Biochemist: The target is the ribonuclease VapC from Candidatus Pacearchaeota: MRAMIYIDANIFIYSVLDKGDKGKMCKKILTDVALQRLEGCTSPLTWDEVVYTLKKHAPIDEVISQSKEFLKFPNLNFLSTNEQVLNEANELWIKHGLKPRDAIHAATAILNNCKEIISDDSDFDKIRELKRIKIK

The starting minibinder is: QDDDEYEEKREKLIEKIEEAAEKIADRINKSDDSDSVKQSFIYWKLIFAIARLAQKGTAKQLEAHLKIMEALLKALQ

Folding the sequences together gives this model.
Amino acid sequence: MRAMIYIDANIFIYSVLDKGDKGKMCKKILTDVALQRLEGCTSPLTWDEVVYTLKKHAPIDEVISQSKEFLKFPNLNFLSTNEQVLNEANELWIKHGLKPRDAIHAATAILNNCKEIISDDSDFDKIRELKRIKIK
Amino acid sequence: QDDDEYEEKREKLIEKIEEAAEKIADRINKSDDSDSVKQSFIYWKLIFAIARLAQKGTAKQLEAHLKIMEALLKALQ
């Protein structure tokens, strides 16, 4: 059984909005999740970040449609964000000074035994329990 | 042995479908069309189709899908 890899929101956002190499790499990562080459996971917070950003750049009816499909993304495991996750996120924020949203992502990953996170955000490098996989 | 050859054929077809999806995405990204952002969601739809075919598709179904994608790619040039 392969360990899950946590997919940060910017991977989904870049796969839609970035027209260069970063967007291409994010599309490949998501295809690898869909084909089960990666055991990908994420959290409900990712939905919030993705929808919030995309509604600024696309017609609202398309964003609404895609937000529903995002929750059905093939072979992507949506992990719970509950009180235990928030308590861990609070500790990470206090200990490392992570932004609260990054702390929630990190806490979700750690409590679900994800040892890796794919992200463009170097703030995750502060966390010993997670190895950040750069997009490039 | 014959099962191994069939699965190898399926895997090669899945790779070709993936490559076609990447080329479709690239041509949409190069478009100056005002609908380019709307069309960018097409890649997610392609990923969803690829996932279904990889899980349950026969080689014949994969070949048919690849032909459709290649025709779409020609139409986008």
């Amino acid at each position: 059984m392969r360990a899950m890899i946590y997919i940060d929101a910017n991977i989904f956002i870049y796969s839609v909005l970035d027209k260069g190499d970063k967007g291409k790499m994010c599309k490949k990562i998501l295809t690898d999740v869909a084909l089960q080459r990666l055991e990908g996971c994420t959290s409900p917070l990712t939905w919030d970040e993705v929808v919030y950003t995309l509604k600024k750049h696309a017609p609202i009816d398309e964003v609404i449609s895609q937000s529903k499909e995002f929750l059905k993304f093939p072979n992507l495991n949506f992990l719970s964000t509950n009180e235990q996750v928030l308590n861990e996120a609070n500790e990470l924020w206090i200990k490392h000074g992570l932004k609260p949203r990054d702390a929630i992502h990190a806490a979700t990953a750690i409590l679900n035994n994800c040892k890796e996170i794919i992200s463009d955000d170097s703030d995750f490098d502060k966390i010993r329990e997670l190895k950040r996989i750069k997009i490039k | 042995q014959d099962d191994d050859e069939y699965e190898e054929k399926r895997e090669k077809l899945i790779e070709k479908i993936e490559e076609a999806a990447e080329k479709i995405a690239d041509r949409i990204n190069k478009s100056d069309d005002s609908d380019s952002v709307k069309q960018s969601f097409i890649y997610w739809k392609l990923i969803f189709a690829i996932a279904r075919l990889a899980q349950k598709g026969t080689a014949k179904q994969l070949e048919a899908h690849l032909k459709i994608m290649e025709a779409l790619l020609k139409a986008l040039q």

How does it sit?

Structural biologist: Two binder helices meet the target. On the second, Phe41, Trp44, Ile47 and Phe48 cover a largely hydrophobic surface including the target's Val16, Leu30, Phe70 and Phe73. The first runs past the target's Lys24, Lys27, Asp32 and Arg37. All structures and effects here come from computation, not experiment.

Biochemist: Would mutating binder Glu18 to Gln hurt its grip?

Structural biologist: No, it is predicted to improve it. This first-helix glutamate pairs with the target's Arg37 but sits near its Asp32. Glutamine hydrogen-bonds to both and touches target Leu35, probably gaining by removing the repulsion. This variant becomes the current lead.

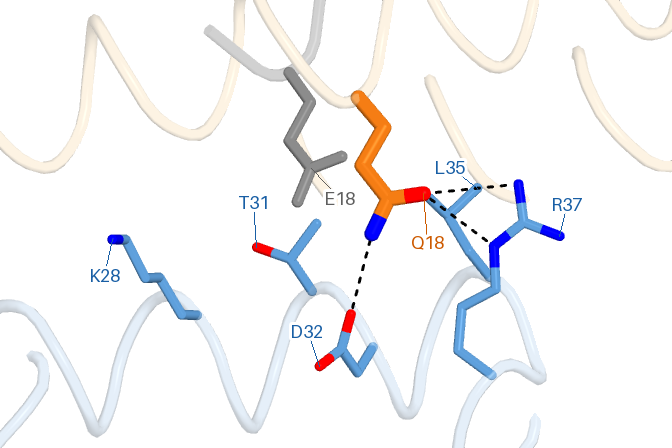
Glu18 to Gln near target Asp32 and Arg37, with the old side chain gray, the new orange and target residues blue. In every panel, a dashed line is a polar contact in that particular model; some don't hold up in repeat predictions, and the text doesn't count them.

Biochemist: Tell me what Phe48 to Asn with Ala51 to Lys does to predicted affinity.

Structural biologist: Lowers it sharply. Phe48 normally rests against the target's Phe73 and Pro74, and Ala51 against its Ala34 and Pro74. With both made polar, no reliable pose emerges, and neither mutation can be singled out.

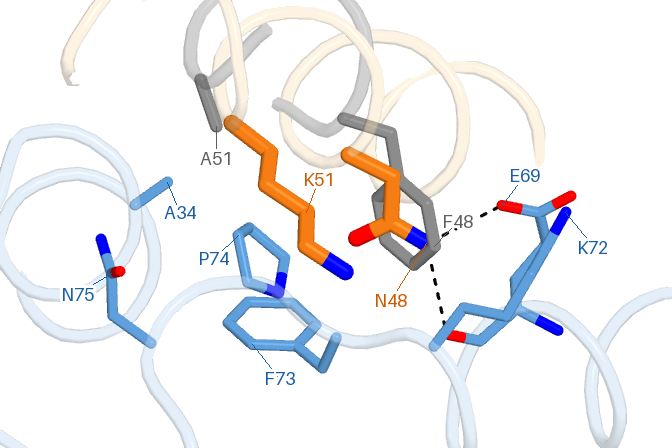
Phe48 to Asn and Ala51 to Lys, with target Ala34, Phe73 and Pro74.

Biochemist: Would Ala51 to Gln bind more weakly than the current lead, or more strongly?

Structural biologist: More weakly, the prediction says. Glutamine meets the same target residues, Ala34 and Pro74, so its extra bulk may simply crowd them.

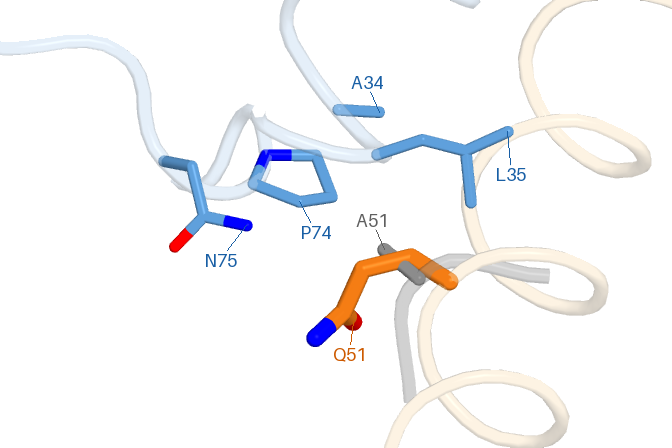
Ala51 to Gln beside target Ala34 and Pro74.

Biochemist: Pick the word for Ala51 to Gly's predicted binding: stronger or weaker?

Structural biologist: Stronger. Glycine only grazes those residues, while binder Trp44 gains contact with target Gln66 and binder Arg52 pairs with target Glu69. Losing the methyl may let the helix settle better. This is now the current lead.

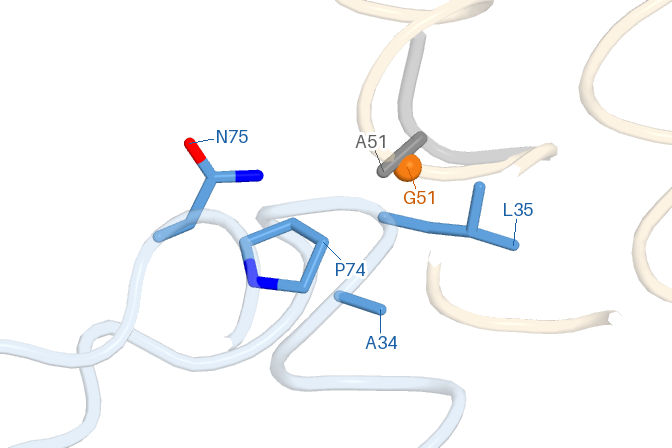
Ala51 to Gly beside target Ala34, Leu35 and Pro74.

Biochemist: Could Val37 to Ala give a tighter hold?

Structural biologist: No, a much looser one is predicted. This second-helix valine lightly touches the target's Val16, Leu17, His57 and Ala58. Alanine loses Leu17 and His57 and may be too small here, though such faint contacts hardly explain so large a drop.

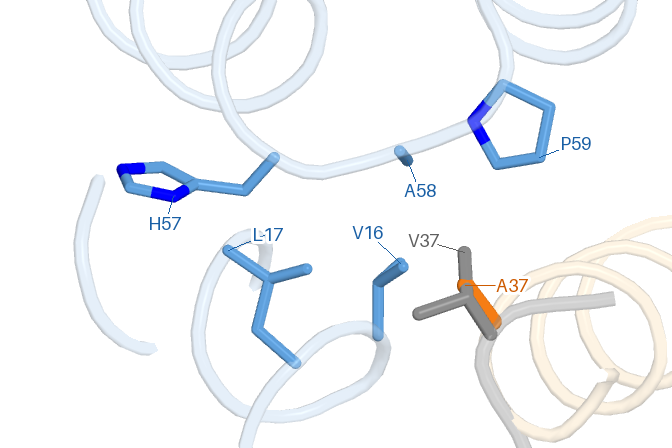
Val37 to Ala near target Val16, Leu17 and Ala58.

Biochemist: Would Val37 to Ile hurt the grip?

Structural biologist: No, predicted binding holds steady. Isoleucine keeps valine's branched, hydrophobic character and sits more firmly on target Leu17, without a net gain. The current lead keeps valine.

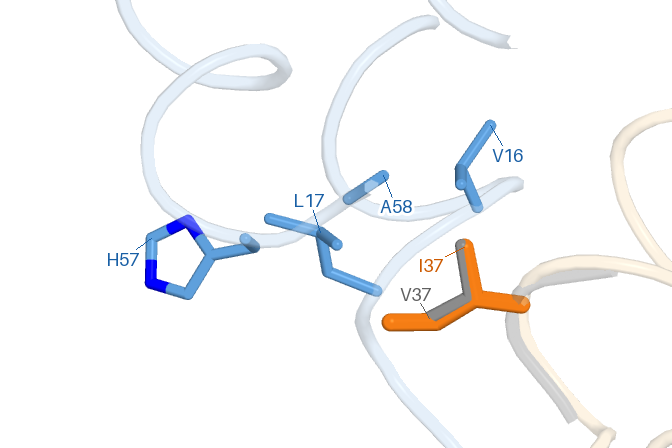
Val37 to Ile near target Leu17 and His57.

Biochemist: What does Glu11 to Lys with Lys45 to Phe do to affinity?

Structural biologist: Lowers it greatly in the prediction. Glu11's salt bridge to target Arg37 disappears, and phenylalanine finds no lasting partner where Lys45 brushed target Gln66. The charge reversal is a plausible cause, but it isn't isolated.

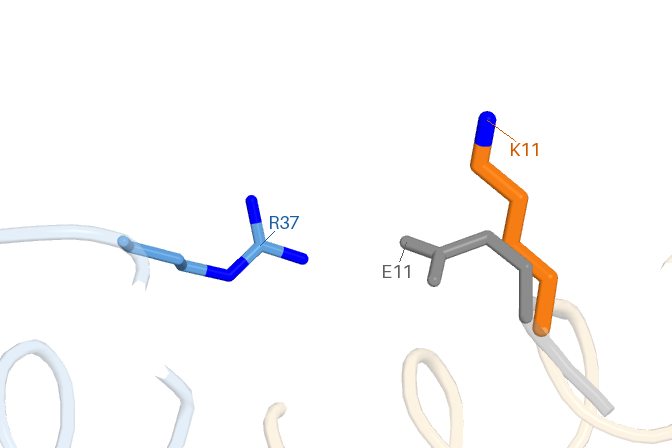
Glu11 to Lys near target Arg37.

Biochemist: Would Glu11 to Trp with Val37 to Leu bind more weakly or more strongly?

Structural biologist: Far more weakly, as modelled. That salt bridge goes again, and tryptophan makes no stable contact. Leucine leans on target Ala58 instead of brushing the whole patch. Either mutation could be responsible.

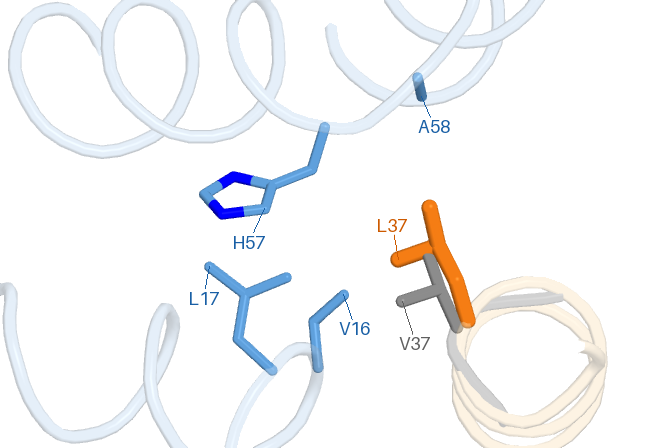
Val37 to Leu near target Val16, Leu17 and Ala58.

Biochemist: Stronger or weaker for Ile28 to Val?

Structural biologist: Neither; predicted binding is about equal. Both side chains just skim target Lys27 from the first helix, so one carbon probably matters little. Ile28 stays.

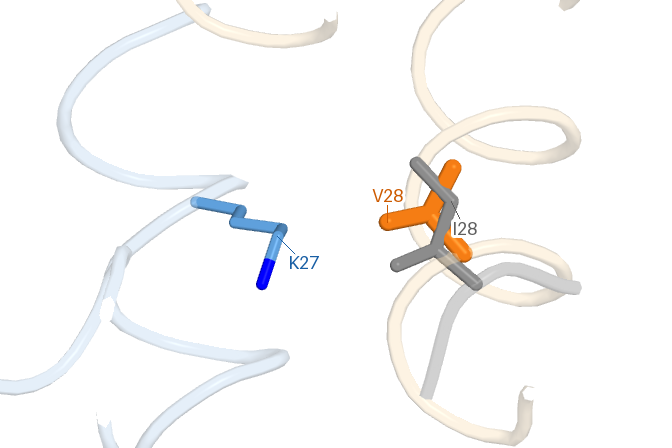
Ile28 to Val near target Lys27.

Biochemist: Could Val37 to Ile with Phe48 to His tighten the hold?

Structural biologist: No, the computed hold stays similar. Isoleucine again meets target Leu17. Histidine keeps target Pro74 and trades packing on Glu69 and Phe73 for a hydrogen bond to the Lys72 backbone, perhaps an even exchange. Neither is kept.

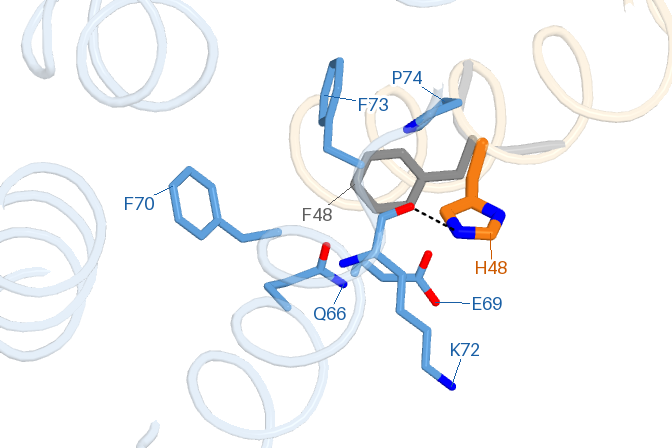
Phe48 to His near target Lys72, Phe73 and Pro74.

Biochemist: Would Ile28 to Ala with Phe41 to Leu hurt the grip?

Structural biologist: Yes, predicted binding weakens. Alanine drops the slight contact with target Lys27. Phe41 spans the target's Val16, Leu54, Ala58, Glu62 and Gln66, while leucine keeps only Val16 and Gln66. Reduced coverage may contribute, but the mutations come together.

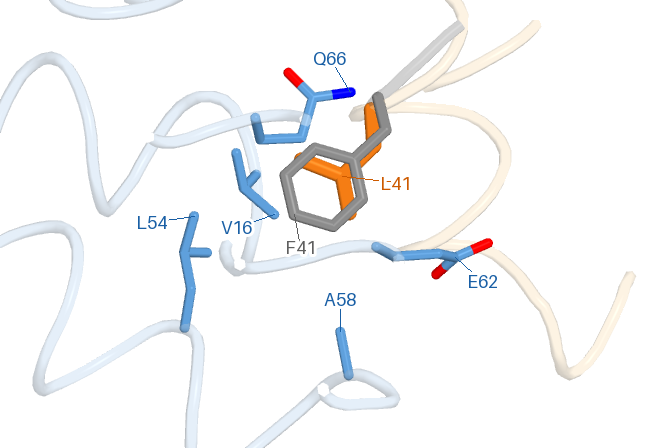
Phe41 to Leu near target Val16, Leu54 and Gln66.

Biochemist: Tell me what Asn29 to Tyr with Phe41 to His does to predicted affinity.

Structural biologist: Lowers it considerably. Tyrosine loses Asn29's hydrogen bonds to the target's Gly20 backbone and Lys27. Histidine leaves the hydrophobic patch for target Ser65 and Glu69. The pose shifts and binder Gln18 loses its hydrogen bonds, so the disruption spreads beyond both sites.

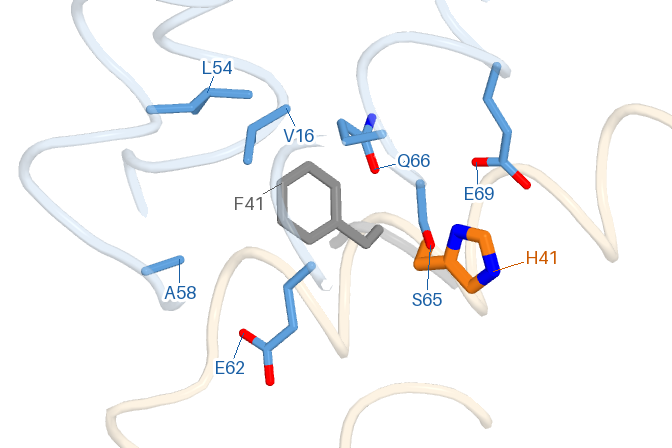
Phe41 to His with target Val16, Ser65 and Glu69.

Biochemist: Would Ile14 to Asp bind more weakly or more strongly?

Structural biologist: Much more weakly, by prediction. Both residues only brush the target's Leu35 and Arg37, but binder Glu11's salt bridge vanishes. A charge beside leucine may be costly, and aspartate may also unsettle the first helix.

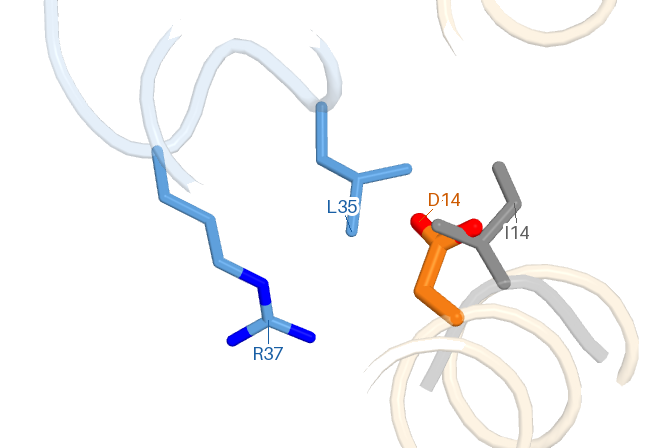
Ile14 to Asp near target Leu35 and Arg37.

Biochemist: Pick one for Ala21 to Gly with Gln55 to Glu: stronger or weaker?

Structural biologist: Weaker, and the predicted loss is large. Target Thr31 loses contact with binder positions 21 and 47, while glutamate skims target Gln36 and Asn75 just as glutamine does. Glycine might loosen the first helix, but the contacts leave the cause open.

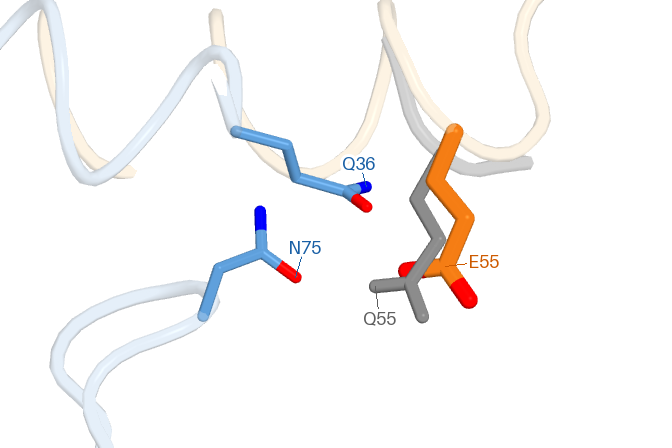
Gln55 to Glu near target Gln36 and Asn75.

Biochemist: Could Val37 to Ile with Phe48 to Ile give a tighter hold?

Structural biologist: Yes, a tighter hold is predicted. Ile37 now nestles against the target's Val16, Leu17 and His57. Ile48 keeps phenylalanine's target partners, Glu69, Phe73 and Pro74, though binder Arg52's salt bridge goes. Since Ile37 alone changes little, Ile48 or the combination probably improves the fit. Both enter the current lead.

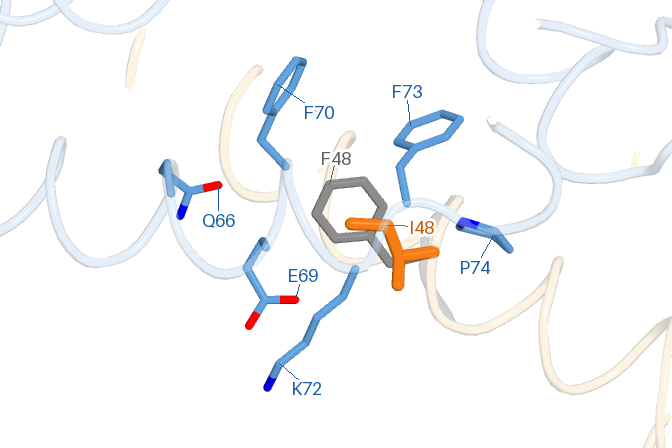
Phe48 to Ile against target Glu69, Phe73 and Pro74.

Biochemist: Would Tyr43 to Phe with Ile50 to Ala hurt the grip?

Structural biologist: No, the prediction improves. Phenylalanine stays on target Lys27 but gives up the hydrogen bond to Thr31, and alanine draws back from target Leu35. Binder Ile28 now packs against Lys27, and binder Lys38 pairs with target Glu62. Trimming may let the helices seat better, though the credit can't be divided. Both join the current lead.

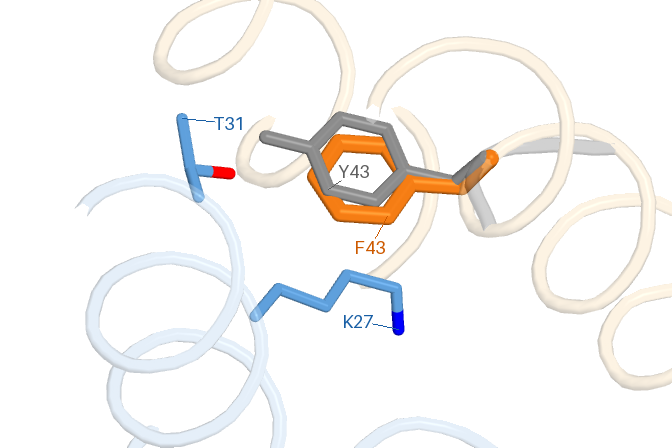
Tyr43 to Phe near target Lys27 and Thr31.

Biochemist: What does Asp33 to Glu with Phe41 to Ile do to affinity?

Structural biologist: Leaves it about unchanged in the prediction. The longer glutamate reaches from the binder's loop to target Lys19, and binder Trp44 gains target Leu30. Of Phe41's partners, isoleucine retains only Gln66, and binder Lys38's salt bridge goes. Gains may offset losses, and neither mutation is kept.

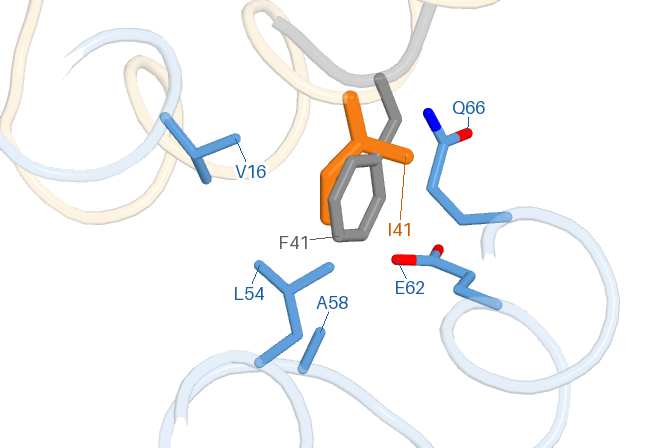
Phe41 to Ile near target Val16, Leu54 and Gln66.

Biochemist: Which design comes out best overall?

Structural biologist: The one carrying Gln18, Ile37, Phe43, Ile48, Ala50 and Gly51, with a confidently modelled interface and far better predicted binding than the start: QDDDEYEEKREKLIEKIQEAAEKIADRINKSDDSDSIKQSFIFWKLIIAAGRLAQKGTAKQLEAHLKIMEALLKALQ

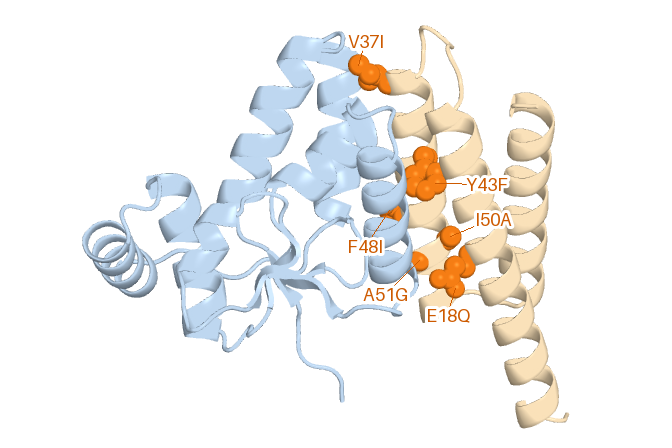
The final complex, with the target pale blue, the binder pale orange and mutated side chains as orange spheres.

Biochemist: So what does this target want from a binder?

Structural biologist: The predictions favor a hydrophobic second-helix face. Binder Trp44 and Ile47, never varied, anchor it on the target's Phe12, Val16, Leu30, Phe70 and Phe73. Position 37 suits valine or isoleucine, and 48 does best as isoleucine alongside Ile37. Phenylalanine covers the most at 41, though isoleucine is tolerated alongside Glu33. Position 51 favors glycine, and Phe43 with Ala50 suits the neighboring surface.

On the first helix, they favor neutral Gln18 between the target's Asp32 and Arg37, and keeping Glu11, Ile14, Ala21 and Asn29, although only Ile14 is changed alone. They argue against long side chains at 51, alanine at 37, aspartate at 14 and, less certainly, losing Glu11's salt bridge.